Engineer: The target is an archaeal cupin domain-containing protein, possibly one domain of it: MSVRIRKLAEEPGEQVTEEGFSGVNNVWVVQKRDEMGPFSSRIFRIEPGGHTDLHSHDREHIAVVIRGTCRVEGNGAVEDVREGSIIAVGKGVNHRFTNTGQKRIALLIMNFFQAPSE

The starting binder is a nanobody, numbered sequentially along its chain: EVQLVESGGGLVQAGGSLRLSCVASGITRLSPFMAWYRQPPGNERDWVATIDRLGTYYADSVKGRFTVSRDNAKNTLYLQMNSLEPEDTATYYCWDFGRNIWGQGTLVTVSS

Structure prediction before any mutation:
Amino acid sequence: MSVRIRKLAEEPGEQVTEEGFSGVNNVWVVQKRDEMGPFSSRIFRIEPGGHTDLHSHDREHIAVVIRGTCRVEGNGAVEDVREGSIIAVGKGVNHRFTNTGQKRIALLIMNFFQAPSE
Amino acid sequence: EVQLVESGGGLVQAGGSLRLSCVASGITRLSPFMAWYRQPPGNERDWVATIDRLGTYYADSVKGRFTVSRDNAKNTLYLQMNSLEPEDTATYYCWDFGRNIWGQGTLVTVSS
């Protein structure tokens, strides 16, 4: 098995066109259909004034701010979190990430799906 | 096929005003998220303003002086630039985020 290297700056990504998203580009790091099992990961690149959908889901995920400062809304709170912050979002928690700054930001999103019970 | 064409640039004295237009052709509507960027001579492209469904957003350097707006019936995005300063000298581009297309740019030169 070789070492495989991808450079984020060279990834074109895909513009997220789903309703509720604005100014968000997606780069898949690991897709759920990949051989990695119950895990997926992507990078959101969010333009100034852009935001993700306000939503919840039935899985936990972790977001890491890898570039810039991100506004996080959730659980009745609003927080501005800077580069290097780790955001844990529980099942059923409504949340939204917003770029209130002047430069593109990037978030690493890690999704963990429940393994089947034995 | 969608093309974006900027116009309204030119030479203006400091303190003056210009209105830039960005007209889309080849399809029926601009994307909900539209932006203006500018590239000063010898520099990278900088964000200026965004308009989306929630509102308008501005870089600190232009806030209070520039206004972004749109006319969906004309498939046109506007940038009203007031109180222009020499530092506003740049080529101005419009960007349709959803389609990921840029216009060719219009040059604004602000003399002292």

How does it sit?

Analyst: The prediction finds no reliable placement for it. All structures and binding effects here are computed, not measured.

Engineer: Is D52M+F97N, in the binder's CDR2 and CDR3, better, worse or a tie?

Analyst: Predicted worse, so the start remains the parent. An acid becomes hydrophobic and an aromatic becomes polar, but neither design settles on the target, so contacts cannot explain it.

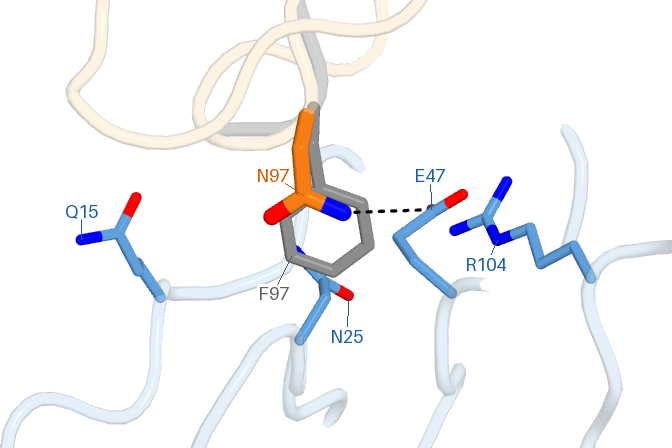
F97N near target Q15, N25 and E47, with the old binder laid onto the new pose: old side chain gray, new orange, target blue. Only one of the repeated predictions is pictured each time, with dashes for its possible hydrogen bonds; some don't hold up in repeat predictions, and the text doesn't count them.

Engineer: Does L54R+A59L, both in CDR2, enhance affinity, reduce it or leave it alone?

Analyst: It greatly enhances predicted affinity and becomes the parent. A defined pose appears: binder R54 lies against target H51 and hydrogen-bonds to it, while binder L59 rests on target Q102. These contacts may outweigh repulsion between R54 and the target's nearby, also positive R96.

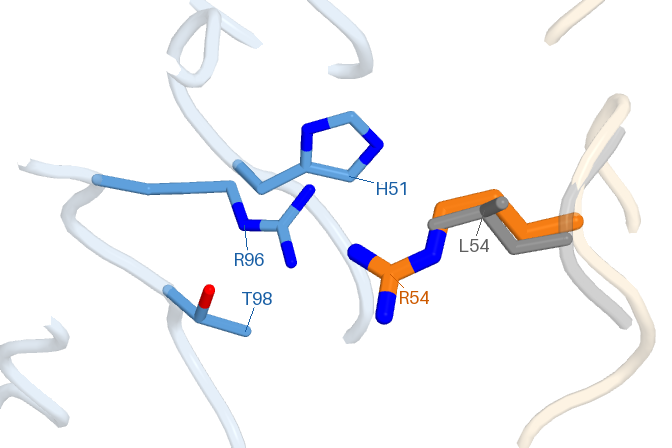
L54R with target H51, R96 and T98.

Engineer: How would F33Y+Y57R change the interaction?

Analyst: It would weaken it greatly, by prediction, and the pose becomes uncertain. In the parent, F33 in CDR1 covers target S22, G23 and E47, and Y57 in CDR2 covers target G49. Glycine leaves backbone exposed for a ring to lie on, which an added hydroxyl or a flexible arginine might disrupt.

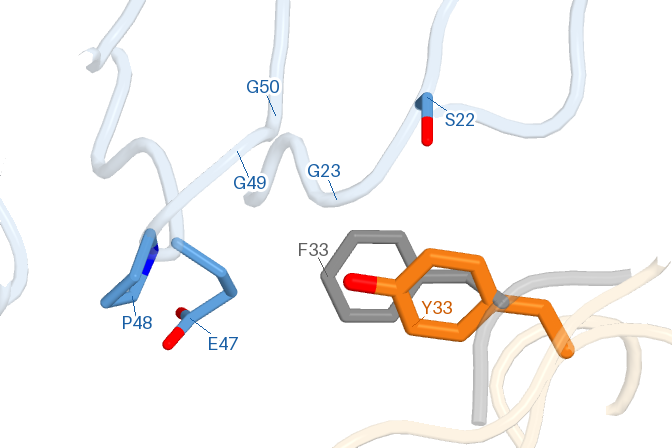
F33Y with target S22, G23 and E47 through G50.

Engineer: Stronger or weaker with W95K+N100Y, in CDR3?

Analyst: Much weaker in the model, with no settled pose. The parent's W95 leans on target E47, and its N100 on target Q15. Lysine could in principle pair with that glutamate, but losing the broad ring or adding bulk at 100 may matter more.

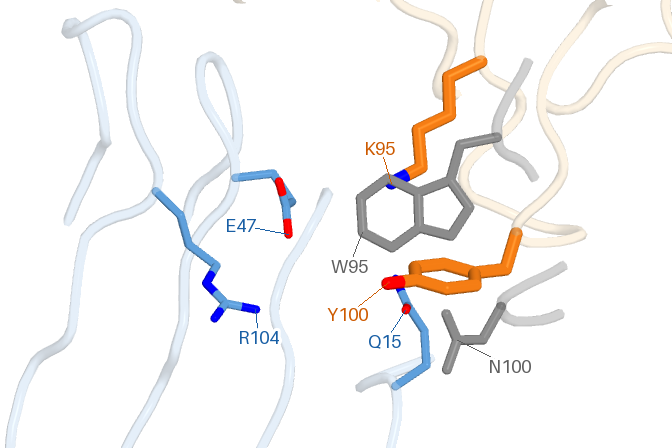
W95K+N100Y with target Q15, E47 and R104.

Engineer: What happens to binding with L59A+F97A?

Analyst: Predicted binding deteriorates sharply, and the placement is lost. The parent's F97 touches target Q15, G23, V24 and E47, and its backbone hydrogen-bonds to Q15. Alanine cannot cover that surface, and the leucine against target Q102 is trimmed too.

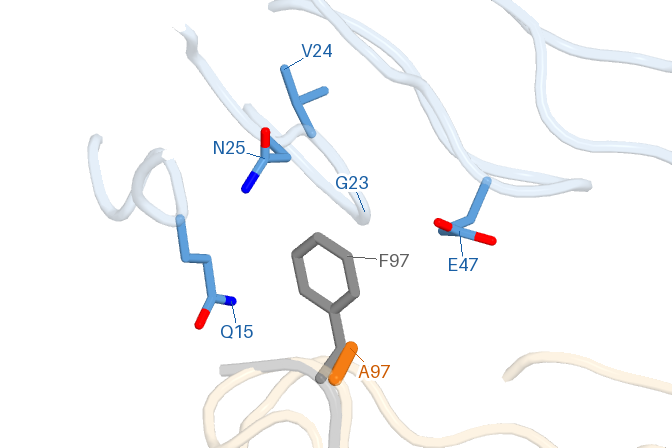
F97A with target Q15, G23, V24 and E47.

Engineer: Does L59P+F97T favour binding or disfavour it?

Analyst: The prediction strongly disfavours it and gives no dependable pose. Threonine is probably too short to fill in for the F97 ring, and proline constrains the binder's backbone beside target Q102.

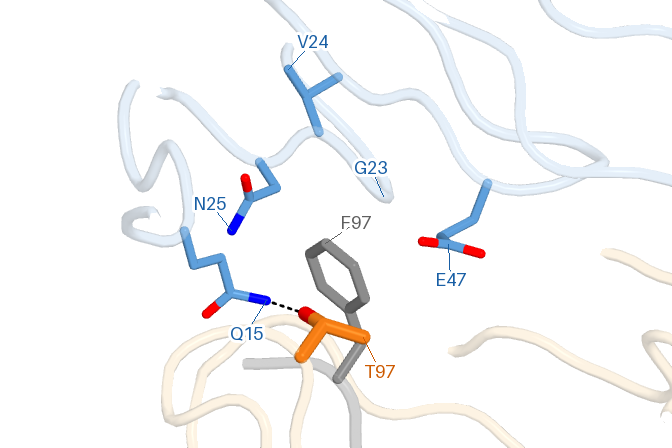
F97T with target Q15, G23, V24 and E47.

Engineer: How would you tag Y57S+F97Q?

Analyst: Far worse, as computed, with no clear placement. The binder loses the rings over target G49 and beside target V24. Both new side chains can hydrogen-bond, but neither offers a comparable flat face.

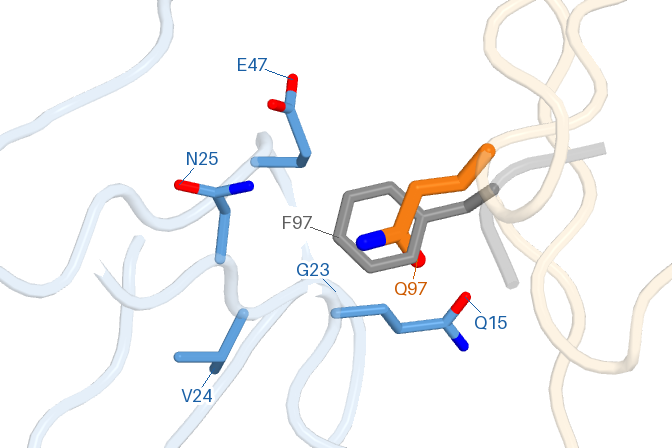
F97Q with target Q15, G23, V24 and E47.

Engineer: Which affinity category fits F33L+F97W?

Analyst: Strongly affinity-reducing in the prediction, and the pose is unresolved. Both parent phenylalanines meet target G23 and E47. The replacements stay hydrophobic, which suggests shape matters: leucine may underfill its space, or tryptophan overfill its own.

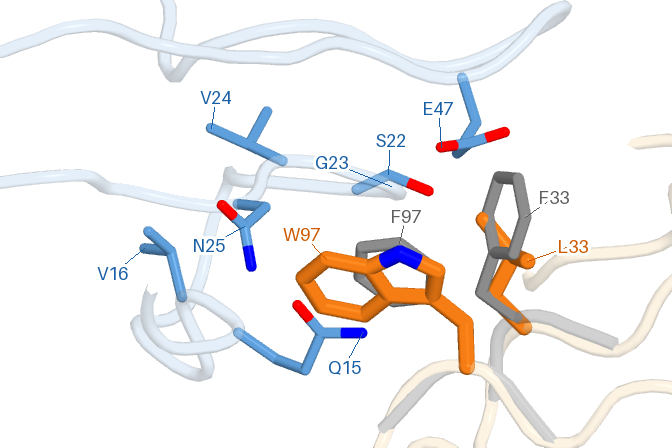
F33L+F97W laid onto the parent's pose, with target Q15, S22, G23, V24 and E47.

Engineer: What would R54F+W95M do to the interaction?

Analyst: It is expected to weaken it greatly, leaving no firm pose. Phenylalanine cannot make R54's hydrogen bond to target H51, and methionine offers target E47 less surface than tryptophan. Either change could be responsible.

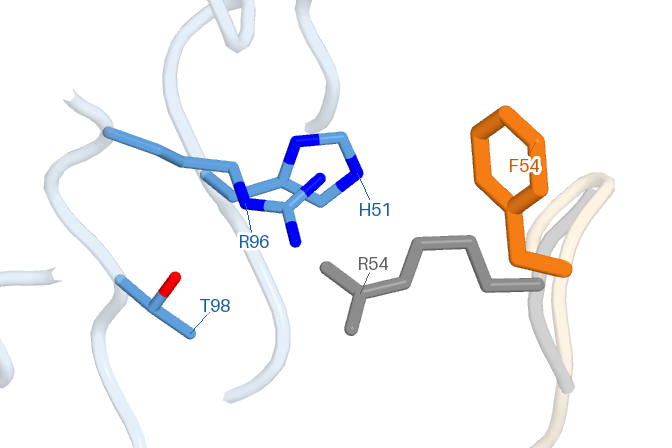
R54F laid onto the parent's pose, with target H51, R96 and T98.

Engineer: Is binding stronger or weaker with D52L+Y57F?

Analyst: Weaker, the model says. Binder F57 still covers target G49, but L52 gives up aspartate's hydrogen bond to target S22 and only grazes S22, G49 and H51. Binder R54 also loses its packing against H51 and moves away from R96. The missing polar anchor is a plausible cause.

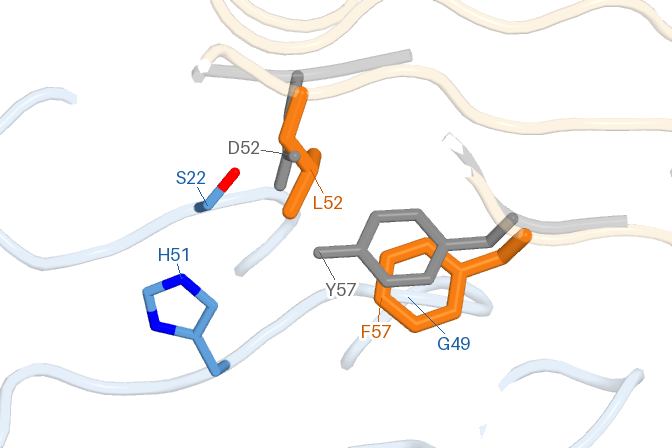
D52L+Y57F with target S22, G49 and H51.

Engineer: And what becomes of binding with F33M+D52S?

Analyst: It falls steeply in the prediction, with no reliable pose. Both binder positions contact target S22 in the parent. Methionine lacks the ring, and serine may not reach as aspartate does.

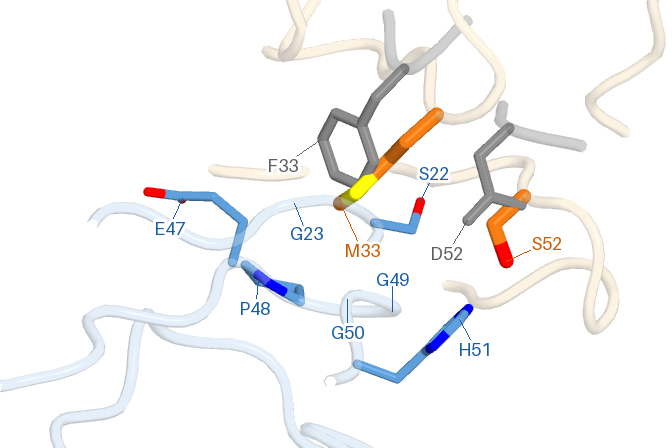
F33M+D52S with target S22, G23, E47 and G49.

Engineer: Is binding favoured or disfavoured by D52N+F97S?

Analyst: Heavily disfavoured, as modelled, and the binder has no definite position. Asparagine could preserve the bond to target S22, so I suspect the loss of F97's broad contact, though the pair cannot prove it.

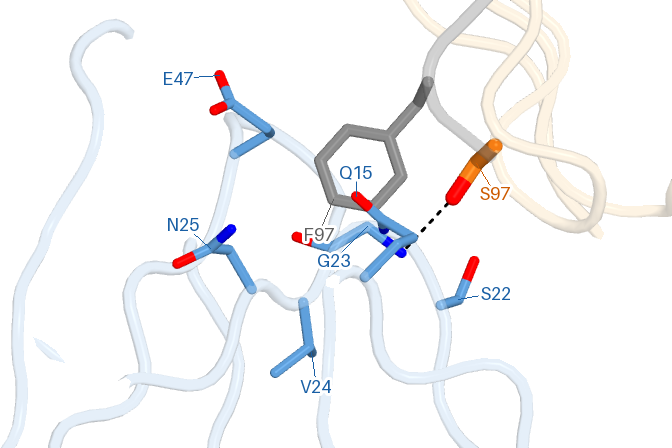
F97S with target Q15, G23, V24 and E47.

Engineer: Better, worse or a tie for D52N+G98H?

Analyst: Predicted better, and it becomes the parent. Binder N52 keeps the hydrogen bond to target S22 and adds one to the backbone of target G49, plausibly because an amide can donate where aspartate only accepts. In CDR3, H98 rests against target T17, whereas glycine just brushes Q15.

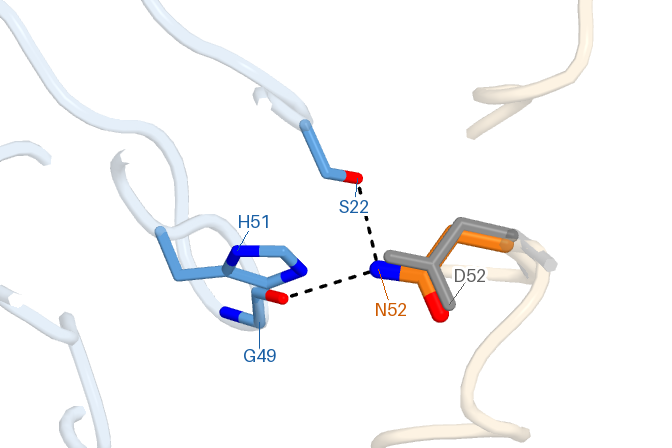
D52N with target S22, G49 and H51.

Engineer: How do you categorise L59F+H98M?

Analyst: As strongly reducing predicted affinity. Binder F59 still meets target Q102 and binder M98 still meets target T17, so the contacts do not explain the drop.

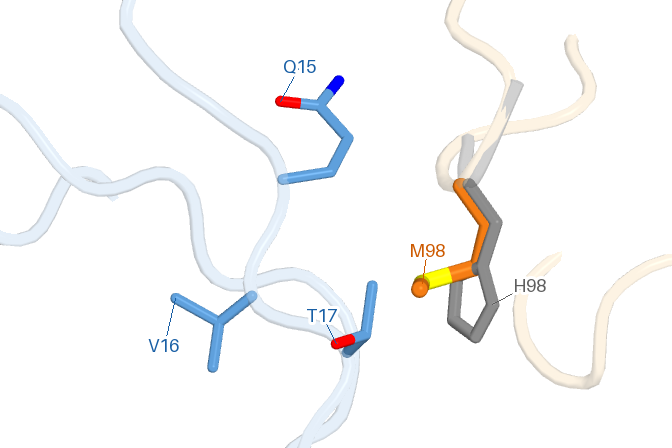
H98M with target Q15, V16 and T17.

Engineer: How would F33H+R54V alter the interaction?

Analyst: It would strengthen it, according to the model, and this is the new parent. Binder H33 loses contact with target E47 but stays against S22 and G23, now hydrogen-bonding to S22 and the G23 backbone. Binder V54 keeps touching target H51 without placing a positive charge near R96, and N52 nestles against S22. Both the polar ring and the charge removal may help.

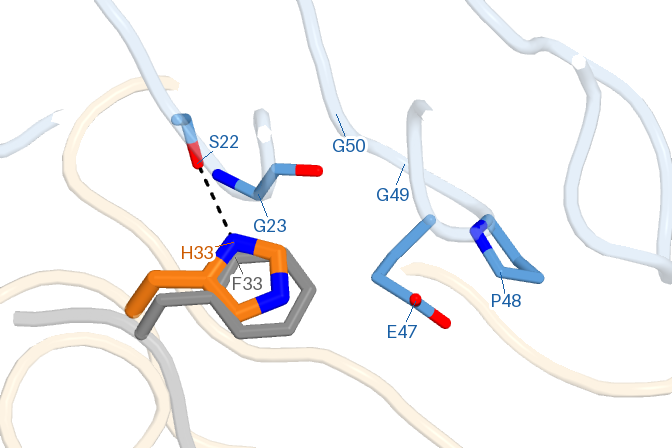
F33H with target S22, G23 and E47 through G50.

Engineer: Stronger or weaker for Y57Q+L59E?

Analyst: Predicted to be much weaker, with no trustworthy pose. The binder's ring over target G49 goes, and an acid replaces the leucine by target Q102. Lost packing or the cost of burying a charge could account for it.

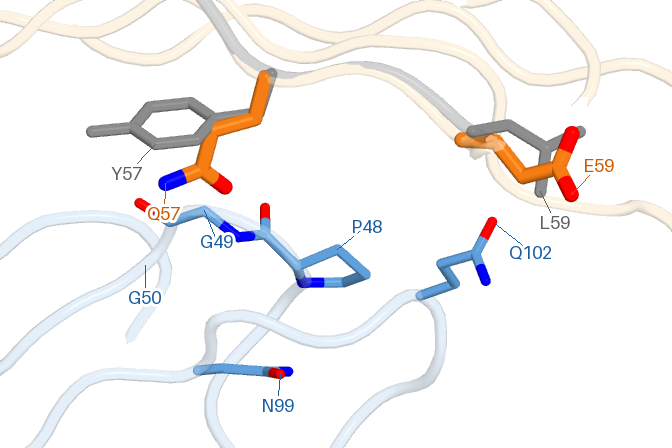
Y57Q+L59E laid onto the parent's pose, with target P48, G49 and Q102.

Engineer: What happens when CDR2 carries T50N+N52F?

Analyst: Modelled binding deteriorates. Binder N50 keeps threonine's hydrogen bond to the target P48 backbone. F52 lies against target S22, G49 and G50 but lacks asparagine's bonds, and binder H33 loses its own bonds and its G23 contact. Binder R53 gains contact with target E19, and Y57 with target P48 and T100, apparently without making up for the broken network.

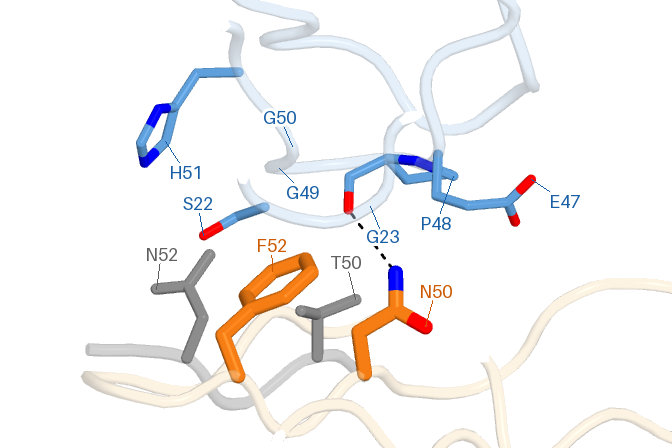
T50N+N52F with target S22, G23 and E47 through H51.

Engineer: Does R53M+Y57W favour binding?

Analyst: It seems neither to favour nor to disfavour predicted binding, so the parent stays. Binder R53 only skims target E19, and methionine finds no lasting partner. Binder W57 still covers target G49 and also reaches target T100, suggesting room for a larger ring.

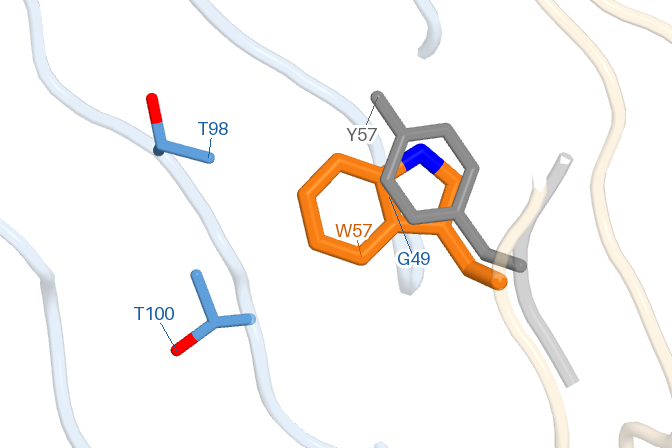
Y57W with target G49, T98 and T100.

Engineer: Which tag goes on L59A+H98G?

Analyst: A predicted tie, and the parent is kept. Binder A59 hardly reaches target Q102, and G98 only grazes target Q15 and T17. Both are the starting residues, so the L59 and H98 contacts appear dispensable in this background, although each arrives in an improving pair.

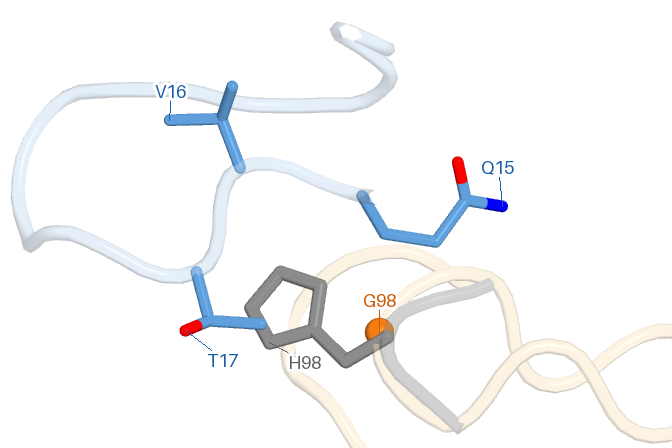
H98G with target Q15, V16 and T17.

Engineer: Which design is best overall?

Analyst: The one carrying F33H+D52N+L54V+A59L+G98H, predicted to bind far better than the start and with a confident interface: EVQLVESGGGLVQAGGSLRLSCVASGITRLSPHMAWYRQPPGNERDWVATINRVGTYYLDSVKGRFTVSRDNAKNTLYLQMNSLEPEDTATYYCWDFHRNIWGQGTLVTVSS

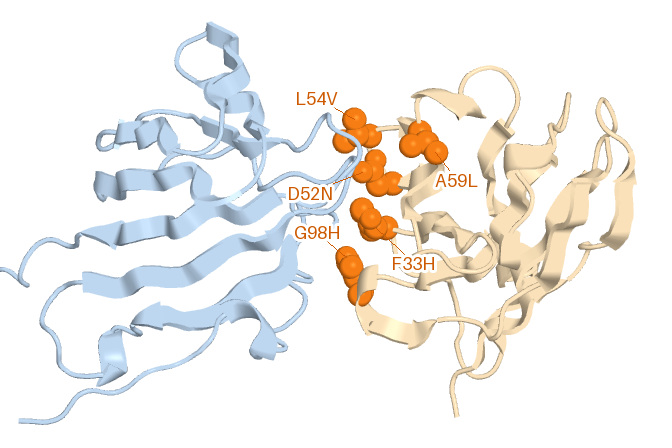
The final complex, target pale blue and binder pale orange, with side chains that differ from the start as orange spheres.

Engineer: So what does this target want from a binder?

Analyst: The site is mostly loops, with exposed backbone around target G23, P48 and G49. The predictions favour compact hydrogen-bonding side chains there: binder H33 and N52 sharing target S22 and bonding to the G23 and G49 backbones, and T50 bonding to the P48 backbone. Binder V54 meets target H51 without adding charge near R96.

They also favour aromatic faces: binder F97 across target Q15, G23, V24 and E47, W95 against E47, and tyrosine or tryptophan at 57 over G49. Binder N100 adds contact with Q15. The framework contributes too, with binder Y37 hydrogen-bonding to target E47, binder W47 against P48 and Q102, and binder D60 bonding to Q102.

Binder positions 53, 59 and 98 look less essential, though 59 and 98 do not accept everything. The predictions argue against replacing F97 or W95, removing the ring at 33 or 57, or making 52 hydrophobic. Since every trial changes a pair, these preferences for individual positions remain inferences.